Interviewer: How does a binder cover a surface where arginines, which favor acidic partners, lie close to aliphatic and aromatic groups that favor burial? That is the problem at this site on the putative Se/S carrier protein-like domain-containing protein from Alkaliphilus metalliredigens.

The target sequence is: MSGGDQMYEKLIHQEYYLMVFHSKSYVVQLYQYLRRNYENKFDLISTPCRLKAGCSYSLRFYQLDDLNIIKNILAEQPQHFSTTKGVVYLSQRVNKRRTFTKIETI

The starting minibinder, 86 residues long, is: GEEEEEEDEEEKEIEEFFKKIFEEIEKVIEERSKEGGSEDLEIAIAQLAANIEEFLDWYDNYPDNPEIKKNFDKFLAFLEAFLKLN

Predicted complex (target, then binder):
Amino acid sequence: MSGGDQMYEKLIHQEYYLMVFHSKSYVVQLYQYLRRNYENKFDLISTPCRLKAGCSYSLRFYQLDDLNIIKNILAEQPQHFSTTKGVVYLSQRVNKRRTFTKIETI
Amino acid sequence: GEEEEEEDEEEKEIEEFFKKIFEEIEKVIEERSKEGGSEDLEIAIAQLAANIEEFLDWYDNYPDNPEIKKNFDKFLAFLEAFLKLN
Repeated sequence: MSGGDQMYEKLIHQEYYLMVFHSKSYVVQLYQYLRRNYENKFDLISTPCRLKAGCSYSLRFYQLDDLNIIKNILAEQPQHFSTTKGVVYLSQRVNKRRTFTKIETI
Repeated sequence: GEEEEEEDEEEKEIEEFFKKIFEEIEKVIEERSKEGGSEDLEIAIAQLAANIEEFLDWYDNYPDNPEIKKNFDKFLAFLEAFLKLN
């Protein structure tokens, strides 16, 4: 029924983690630091509309242990990121349905 | 009644996705026209890719609408060509 021959299915991540920040002030700066120091571990994306966080950015990553990188930066650079808090979700696609499950609040 | 309001909301969702994606395409074009390479270009491309992915997730919920599918296939071909050239 659905287009099983659609090549775009390869463009869809089946599972990832997403940190959605309560404050948007430093997300791009944090991403630029992460890109320079932890190549290929983090993506900056627009926050998915279903999370109703407004027009904002989120950090996508693929290994839960990499959340520790974010936590360490936030703890080590308080004058730049001290008020940066957010919610971490596990994003999973099952039977063509994307769900976001809150796994941690920072 | 309320069923017509729900259909209007689905039409609004489609319009919002296309509007957002075309705005992001415009942003990529704008950033690419700037000299010297830009982290803003990389951000714009990443955001475009993520919103295309979100739209694809949404699309899979409406596989039986042939008008949506026809227009969607044309749109994907455009995006692949655009991303390959830029």

Designer: It meets the site mainly through its second helix, with help from the third. Every structure and outcome here is computed, and none is measured. Each candidate carries mutations in the binder and is compared with the reference, the best design so far.

Interviewer: What does Tyr59Leu do? That helix 2 tyrosine only grazes target Tyr8.

Designer: It is predicted to weaken binding. The candidate has no reliable modelled placement, and so faint an original contact does not explain the loss.

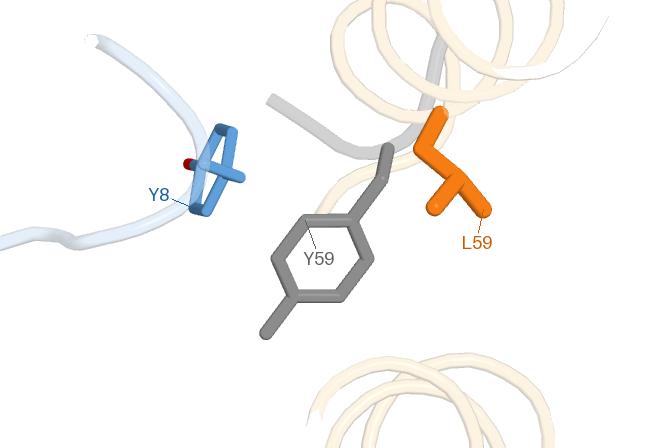
Tyr59Leu beside target Tyr8, with the old side chain gray, the new one orange and target residues blue. Dashes in these pictures mark polar contacts in a single prediction; a bond that most other predictions lack is treated as absent in the text.

Interviewer: And Glu53Asp? This helix 2 glutamate lies against target Ile12 and His13, hydrogen bonds to His13's side chain and backbone, and forms salt bridges with Arg60 and Arg98.

Designer: Predicted binding weakens, and the pose is uncertain. Aspartate keeps the charge but is one methylene shorter, so reach probably matters.

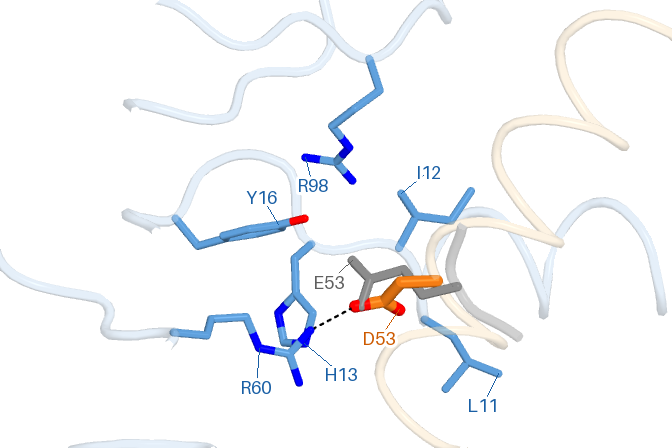
Glu53Asp with target Ile12, His13, Arg60 and Arg98.

Interviewer: What about Asp57Asn/Lys69Gln? Asp57, on helix 2, pairs with target Arg93 and Arg98, while Lys69, on helix 3, has no regular partner.

Designer: Together they are predicted to weaken binding, with no dependable pose. Losing the charge facing those arginines is a plausible cause, but neither mutation is isolated.

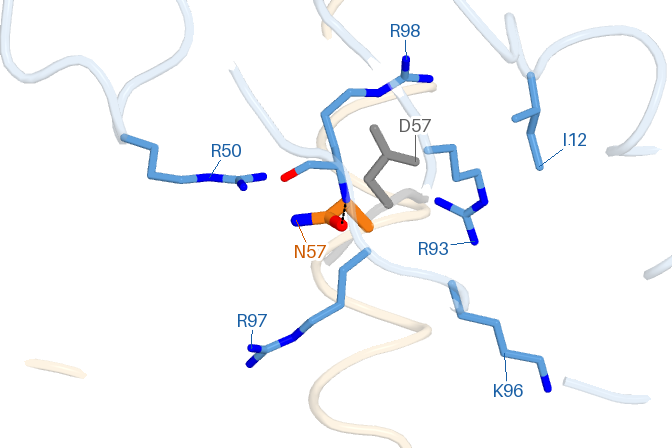
Asp57Asn with target Arg93, Lys96, Arg97 and Arg98.

Interviewer: Glu42Tyr/Glu53Trp replaces two helix 2 acids, one paired with target Arg35, the other with Arg60 and Arg98. What happens?

Designer: The prediction is weaker binding. The geometry is unresolved, and lost charge or added bulk at either position could be responsible.

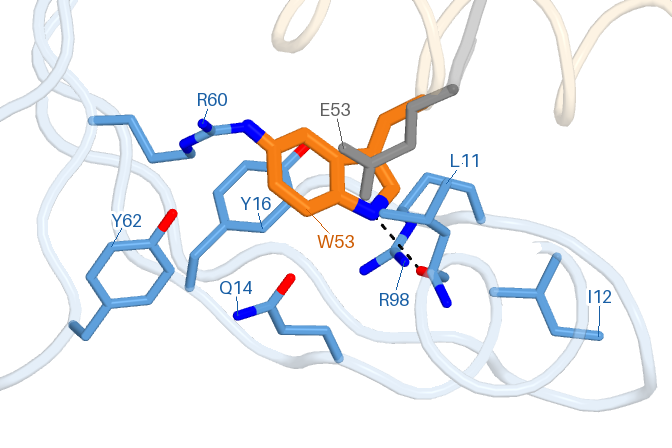
Glu53Trp with target Ile12, Tyr16, Arg60 and Arg98.

Interviewer: How about Ala46Gln, where helix 2 just brushes target Leu44?

Designer: Predicted binding stays about the same, so the starting design remains the reference. The placement is too uncertain to say what glutamine touches.

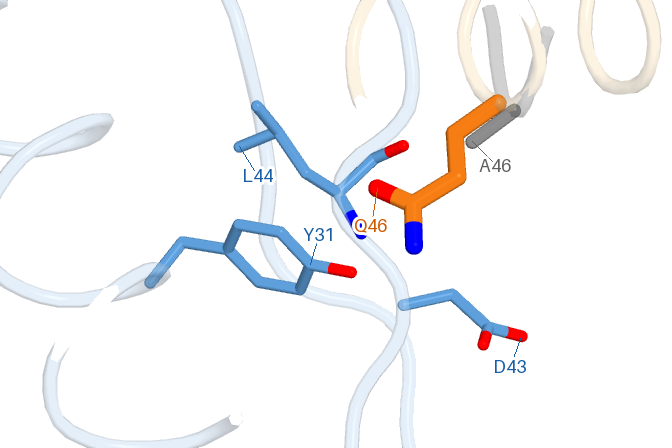
Ala46Gln laid onto the earlier design's pose, near target Tyr31, Asp43 and Leu44.

Interviewer: Ala50Val/Glu53Phe changes a helix 2 alanine resting on target Ile45 and the glutamate beside target His13. How does it fare?

Designer: This pair is predicted to weaken binding, and no trustworthy pose emerges. Phenylalanine cannot reproduce the acid's polar bonds, and valine might crowd its neighbor, but their effects cannot be separated.

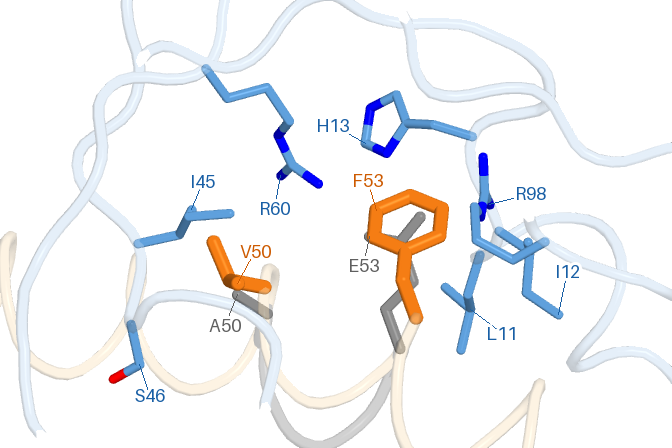
Ala50Val/Glu53Phe laid onto the earlier design's pose, with target His13, Ile45, Arg60 and Arg98.

Interviewer: And Glu39Met, at the helix 2 salt bridge to target Arg36?

Designer: There is little change in predicted binding. Methionine lies against target Gln32 and Arg35, and binder Asp60 gains packing against target Arg93. That may offset the lost bridge, but the mutation is not kept.

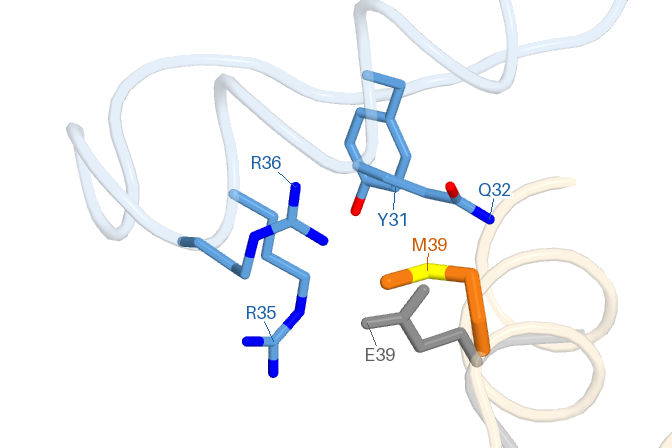
Glu39Met with target Gln32, Arg35 and Arg36.

Interviewer: What does Glu53Trp do alone, at the contact with target His13, Arg60 and Arg98?

Designer: It is enough to weaken predicted binding, again without a reliable pose. Taken with the aspartate result, this suggests the site prefers a carboxylate at glutamate's length.

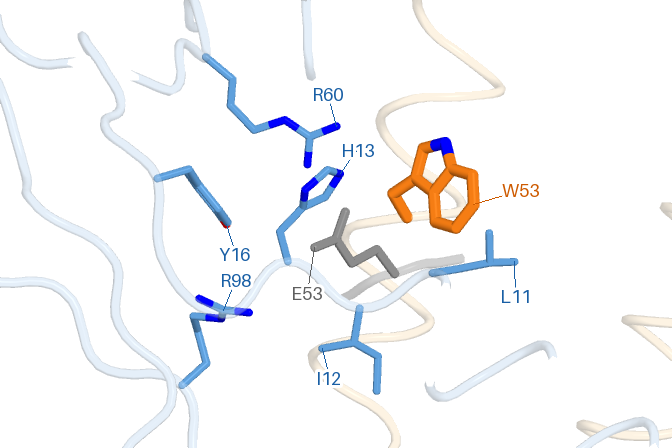
Glu53Trp with target Ile12, His13, Arg60 and Arg98.

Interviewer: Consider Glu54Ile. This helix 2 glutamate touches target Pro48 and Cys49 and hydrogen bonds to the cysteine's backbone.

Designer: Binding is predicted to be roughly unchanged, and the reference stands. The hydrogen bond may be dispensable, although isoleucine's own contacts are unresolved.

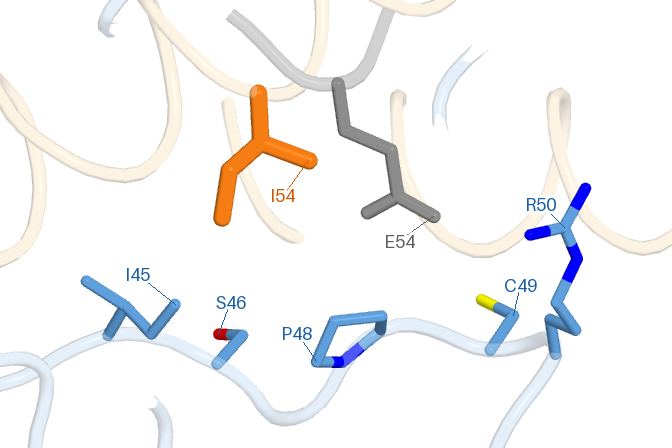
Glu54Ile with target Pro48, Cys49 and Arg50.

Interviewer: And Glu54Tyr/Asp73Glu? That changes the same neighbor of target Pro48 and Cys49, plus a helix 3 residue with no lasting target contact.

Designer: The combination is predicted to weaken binding and leaves the pose in doubt. Since isoleucine is tolerated, tyrosine's bulk is a likelier problem than lost charge, though Asp73Glu may contribute.

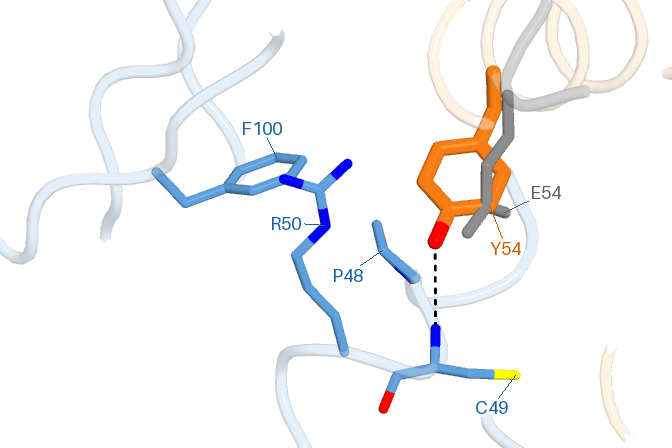
Glu54Tyr with target Pro48, Cys49, Arg50 and Phe100.

Interviewer: What about Ala46Ile/Gln47Leu on helix 2? The alanine skims target Leu44, and the glutamine touches and hydrogen bonds to target Tyr57.

Designer: They are predicted to strengthen binding greatly, and this candidate becomes the reference. Ile46 meets target Tyr31, while Leu47 nestles against target Leu44, Ile45 and Tyr57. On helix 1, binder Glu13 now pairs with target Arg50, and binder Lys20 touches target Ser46.

Burying the nonpolar patch probably outweighs the polar links lost, which also include those from binder Glu39, Asn51 and Glu53 to target Arg36, Ser46 and Arg98, respectively. The credit belongs to the pair.

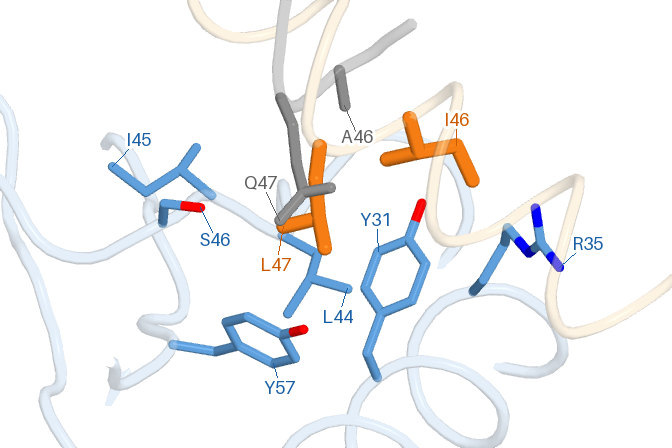
Ala46Ile/Gln47Leu with target Tyr31, Leu44, Ile45 and Tyr57.

Interviewer: Glu10Asp shortens a helix 1 acid that has no consistent target contact. What follows?

Designer: Predicted binding strengthens, and the mutation is carried forward. Asp10 forms salt bridges with target Arg50 and Arg97, and binder Glu53 regains target Arg98. The shorter side chain seems to position its charge better.

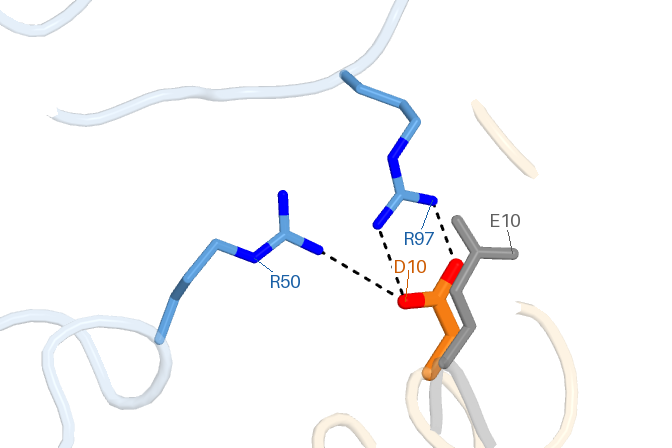
Glu10Asp with target Arg50 and Arg97.

Interviewer: And Phe17Leu, where helix 1 makes a glancing contact with target Cys49?

Designer: That is predicted to weaken binding sharply, so phenylalanine stays. Leucine still grazes the cysteine, but binder Asp10, Glu24 and Glu53 lose interactions with target Arg50, Ser46 and Ile12, respectively, despite gains elsewhere with target Thr47 and Arg98. Perhaps the ring supports the arrangement of the binder's helices.

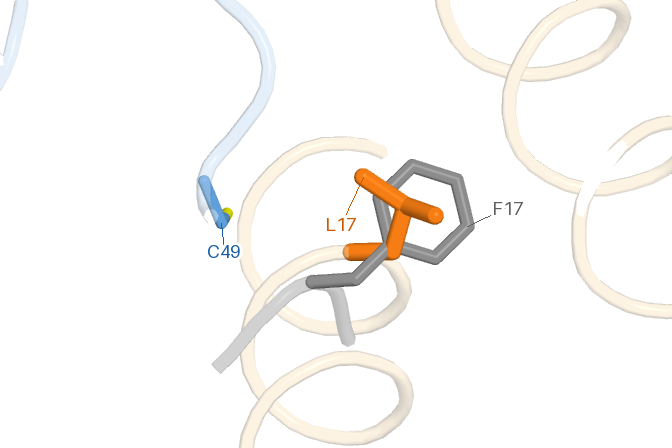
Phe17Leu beside target Cys49.

Interviewer: How about Glu31Ile/Asn61Thr? Glu31, on helix 1, has no stable target partner, and Asn61, on helix 2, lightly touches target Arg93, Lys96 and Arg97.

Designer: The pair is predicted to strengthen binding, and both join the reference. Thr61 hydrogen bonds to target Arg93 and the Lys96 backbone, while Ile31 remains without a target partner. Binder Asp57 gains packing against target Arg98, though binder Asp10, Ile46 and Glu53 lose their links to target Arg50, Tyr31 and Arg98. Threonine's bonds may explain the gain, but an indirect effect of Ile31 remains possible.

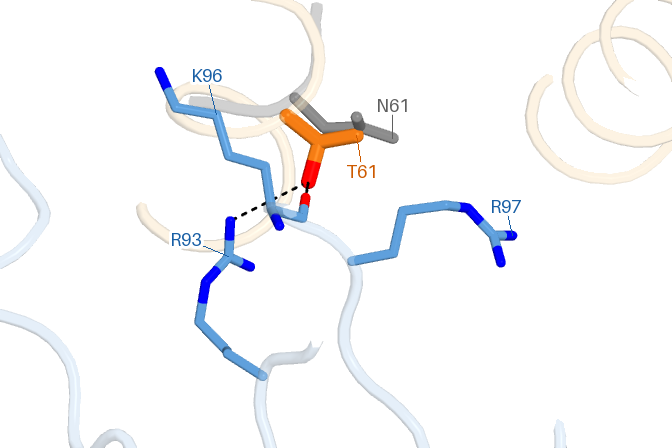
Asn61Thr with target Arg93, Lys96 and Arg97.

Interviewer: Leu47Phe enlarges the side chain lying against target Leu44, Ile45 and Tyr57. What is the result?

Designer: Predicted binding weakens greatly, so leucine is retained. Phenylalanine keeps those neighbors and adds target Ser46, but binder Glu6 loses its bridge to target Arg97, and binder Ile43 loses target Val28. The ring may be too bulky to let the rest of the binder settle.

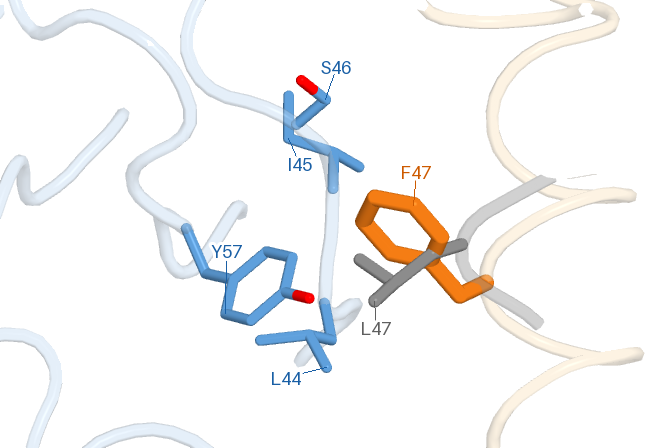
Leu47Phe with target Leu44, Ile45, Ser46 and Tyr57.

Interviewer: And Lys20Arg? That helix 1 lysine rests against target Ser46 and Cys49.

Designer: It is predicted to strengthen binding and gives a new reference. Arginine stays against target Ser46 and hydrogen bonds to the Thr47 backbone. Its longer reach and guanidinium donors probably suit that carbonyl.

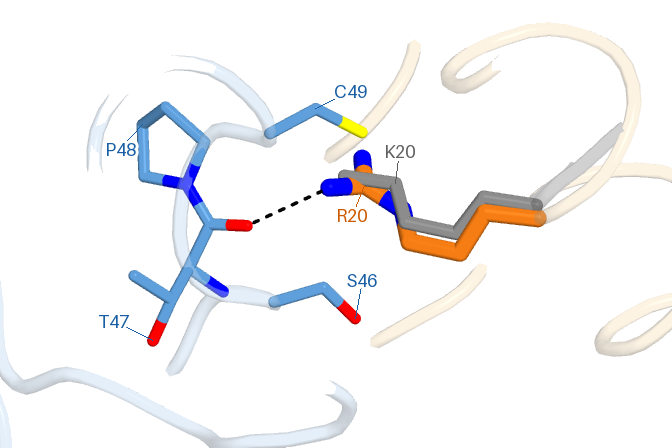
Lys20Arg with target Ser46, Thr47, Pro48 and Cys49.

Interviewer: What does Glu13Pro do? The helix 1 glutamate holds target Arg50 through packing, a salt bridge and a hydrogen bond to its backbone.

Designer: Binding is predicted to weaken, and the mutation is dropped. Proline touches target Cys49 instead, while binder Glu16 loses that contact. Gains elsewhere, including a bridge from binder Asp10 to target Arg50, apparently fall short. Proline lacks the carboxylate and may also distort the helix.

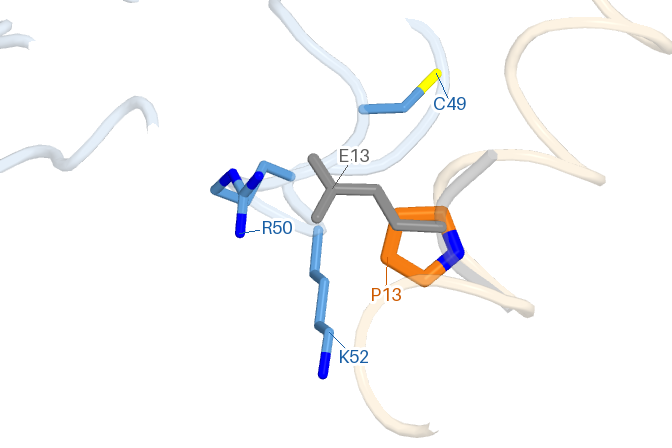
Glu13Pro with target Cys49, Arg50 and Lys52.

Interviewer: And Tyr59Lys? In this reference, the tyrosine sits against target Tyr8.

Designer: Predicted binding is about level, so tyrosine stays. Lysine forms a salt bridge with target Asp5, while binder Asp60 loses target Ile12 and binder Thr61 loses its hydrogen bond to target Arg93. These changes may cancel.

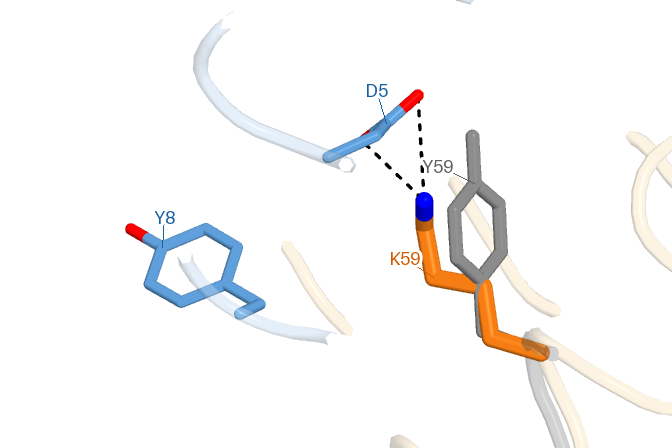
Tyr59Lys with target Asp5 and Tyr8.

Interviewer: What about Phe17Leu on the present reference, where the ring still only brushes target Cys49?

Designer: Again it is predicted to weaken binding greatly. Leucine has no persistent target contact, and binder Glu16, Glu24 and Glu53 lose interactions with target Cys49, Ser46 and Ile12. Binder Trp58 and Thr61 gain packing against target Arg50 and Arg97. Similar distant losses in both backgrounds suggest a structural role for the ring.

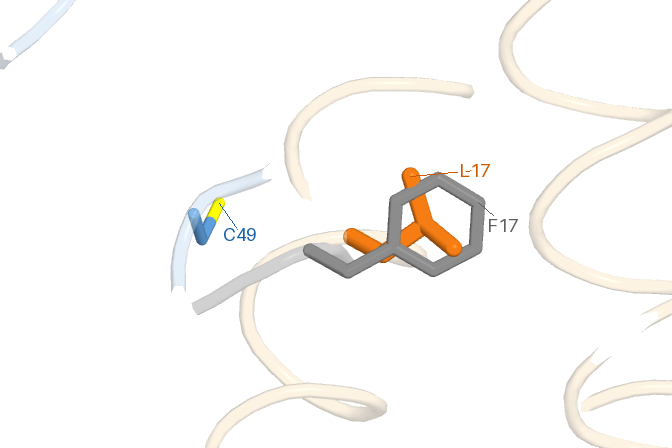
Phe17Leu with target Cys49.

Interviewer: Which design is best overall?

Designer: The one carrying Glu10Asp/Lys20Arg/Glu31Ile/Ala46Ile/Gln47Leu/Asn61Thr. It is predicted to bind far more strongly than the starting design, and its interface is modelled with confidence.

Its sequence is: GEEEEEEDEDEKEIEEFFKRIFEEIEKVIEIRSKEGGSEDLEIAIILLAANIEEFLDWYDTYPDNPEIKKNFDKFLAFLEAFLKLN

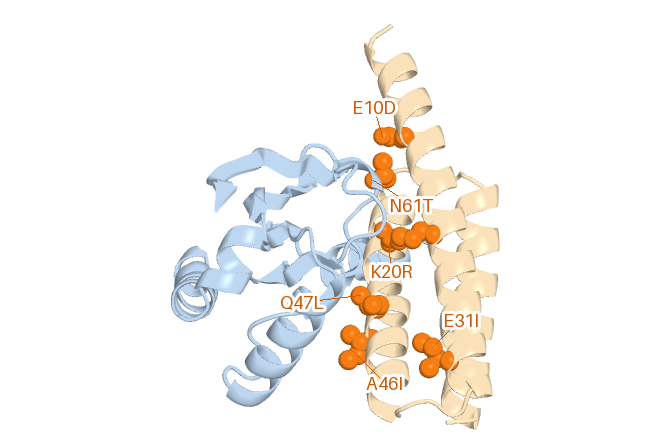
The whole final complex, with the target pale blue, the binder pale orange and side chains that differ from the start as orange spheres.

Interviewer: So what does this target want from a binder?

Designer: The predictions favor aliphatic side chains of moderate size on helix 2. Binder Ile43, Ile46, Leu47 and Ala50 cover the patch formed by target Val28, Tyr31, Leu44, Ile45 and Tyr57.

They also favor acids of suitable length facing the arginines. Binder Asp10 pairs with target Arg97, Glu13 with target Arg50, Glu42 with target Arg35, Glu53 with target Arg60, and Asp57 and Asp60 with the target's cluster of Arg93, Lys96 and Arg98. Aspartate is preferred at position 10 and glutamate at 53. Hydrogen bonds to the target's backbone, from binder Arg20 and Thr61, complete the pattern, while binder positions 39, 54 and 59 tolerate some substitutions without gain.

The predictions argue against shortening binder Glu53 or making it aromatic, placing phenylalanine at 47 or proline at 13, and trading Phe17 for leucine, even though that ring scarcely reaches the target.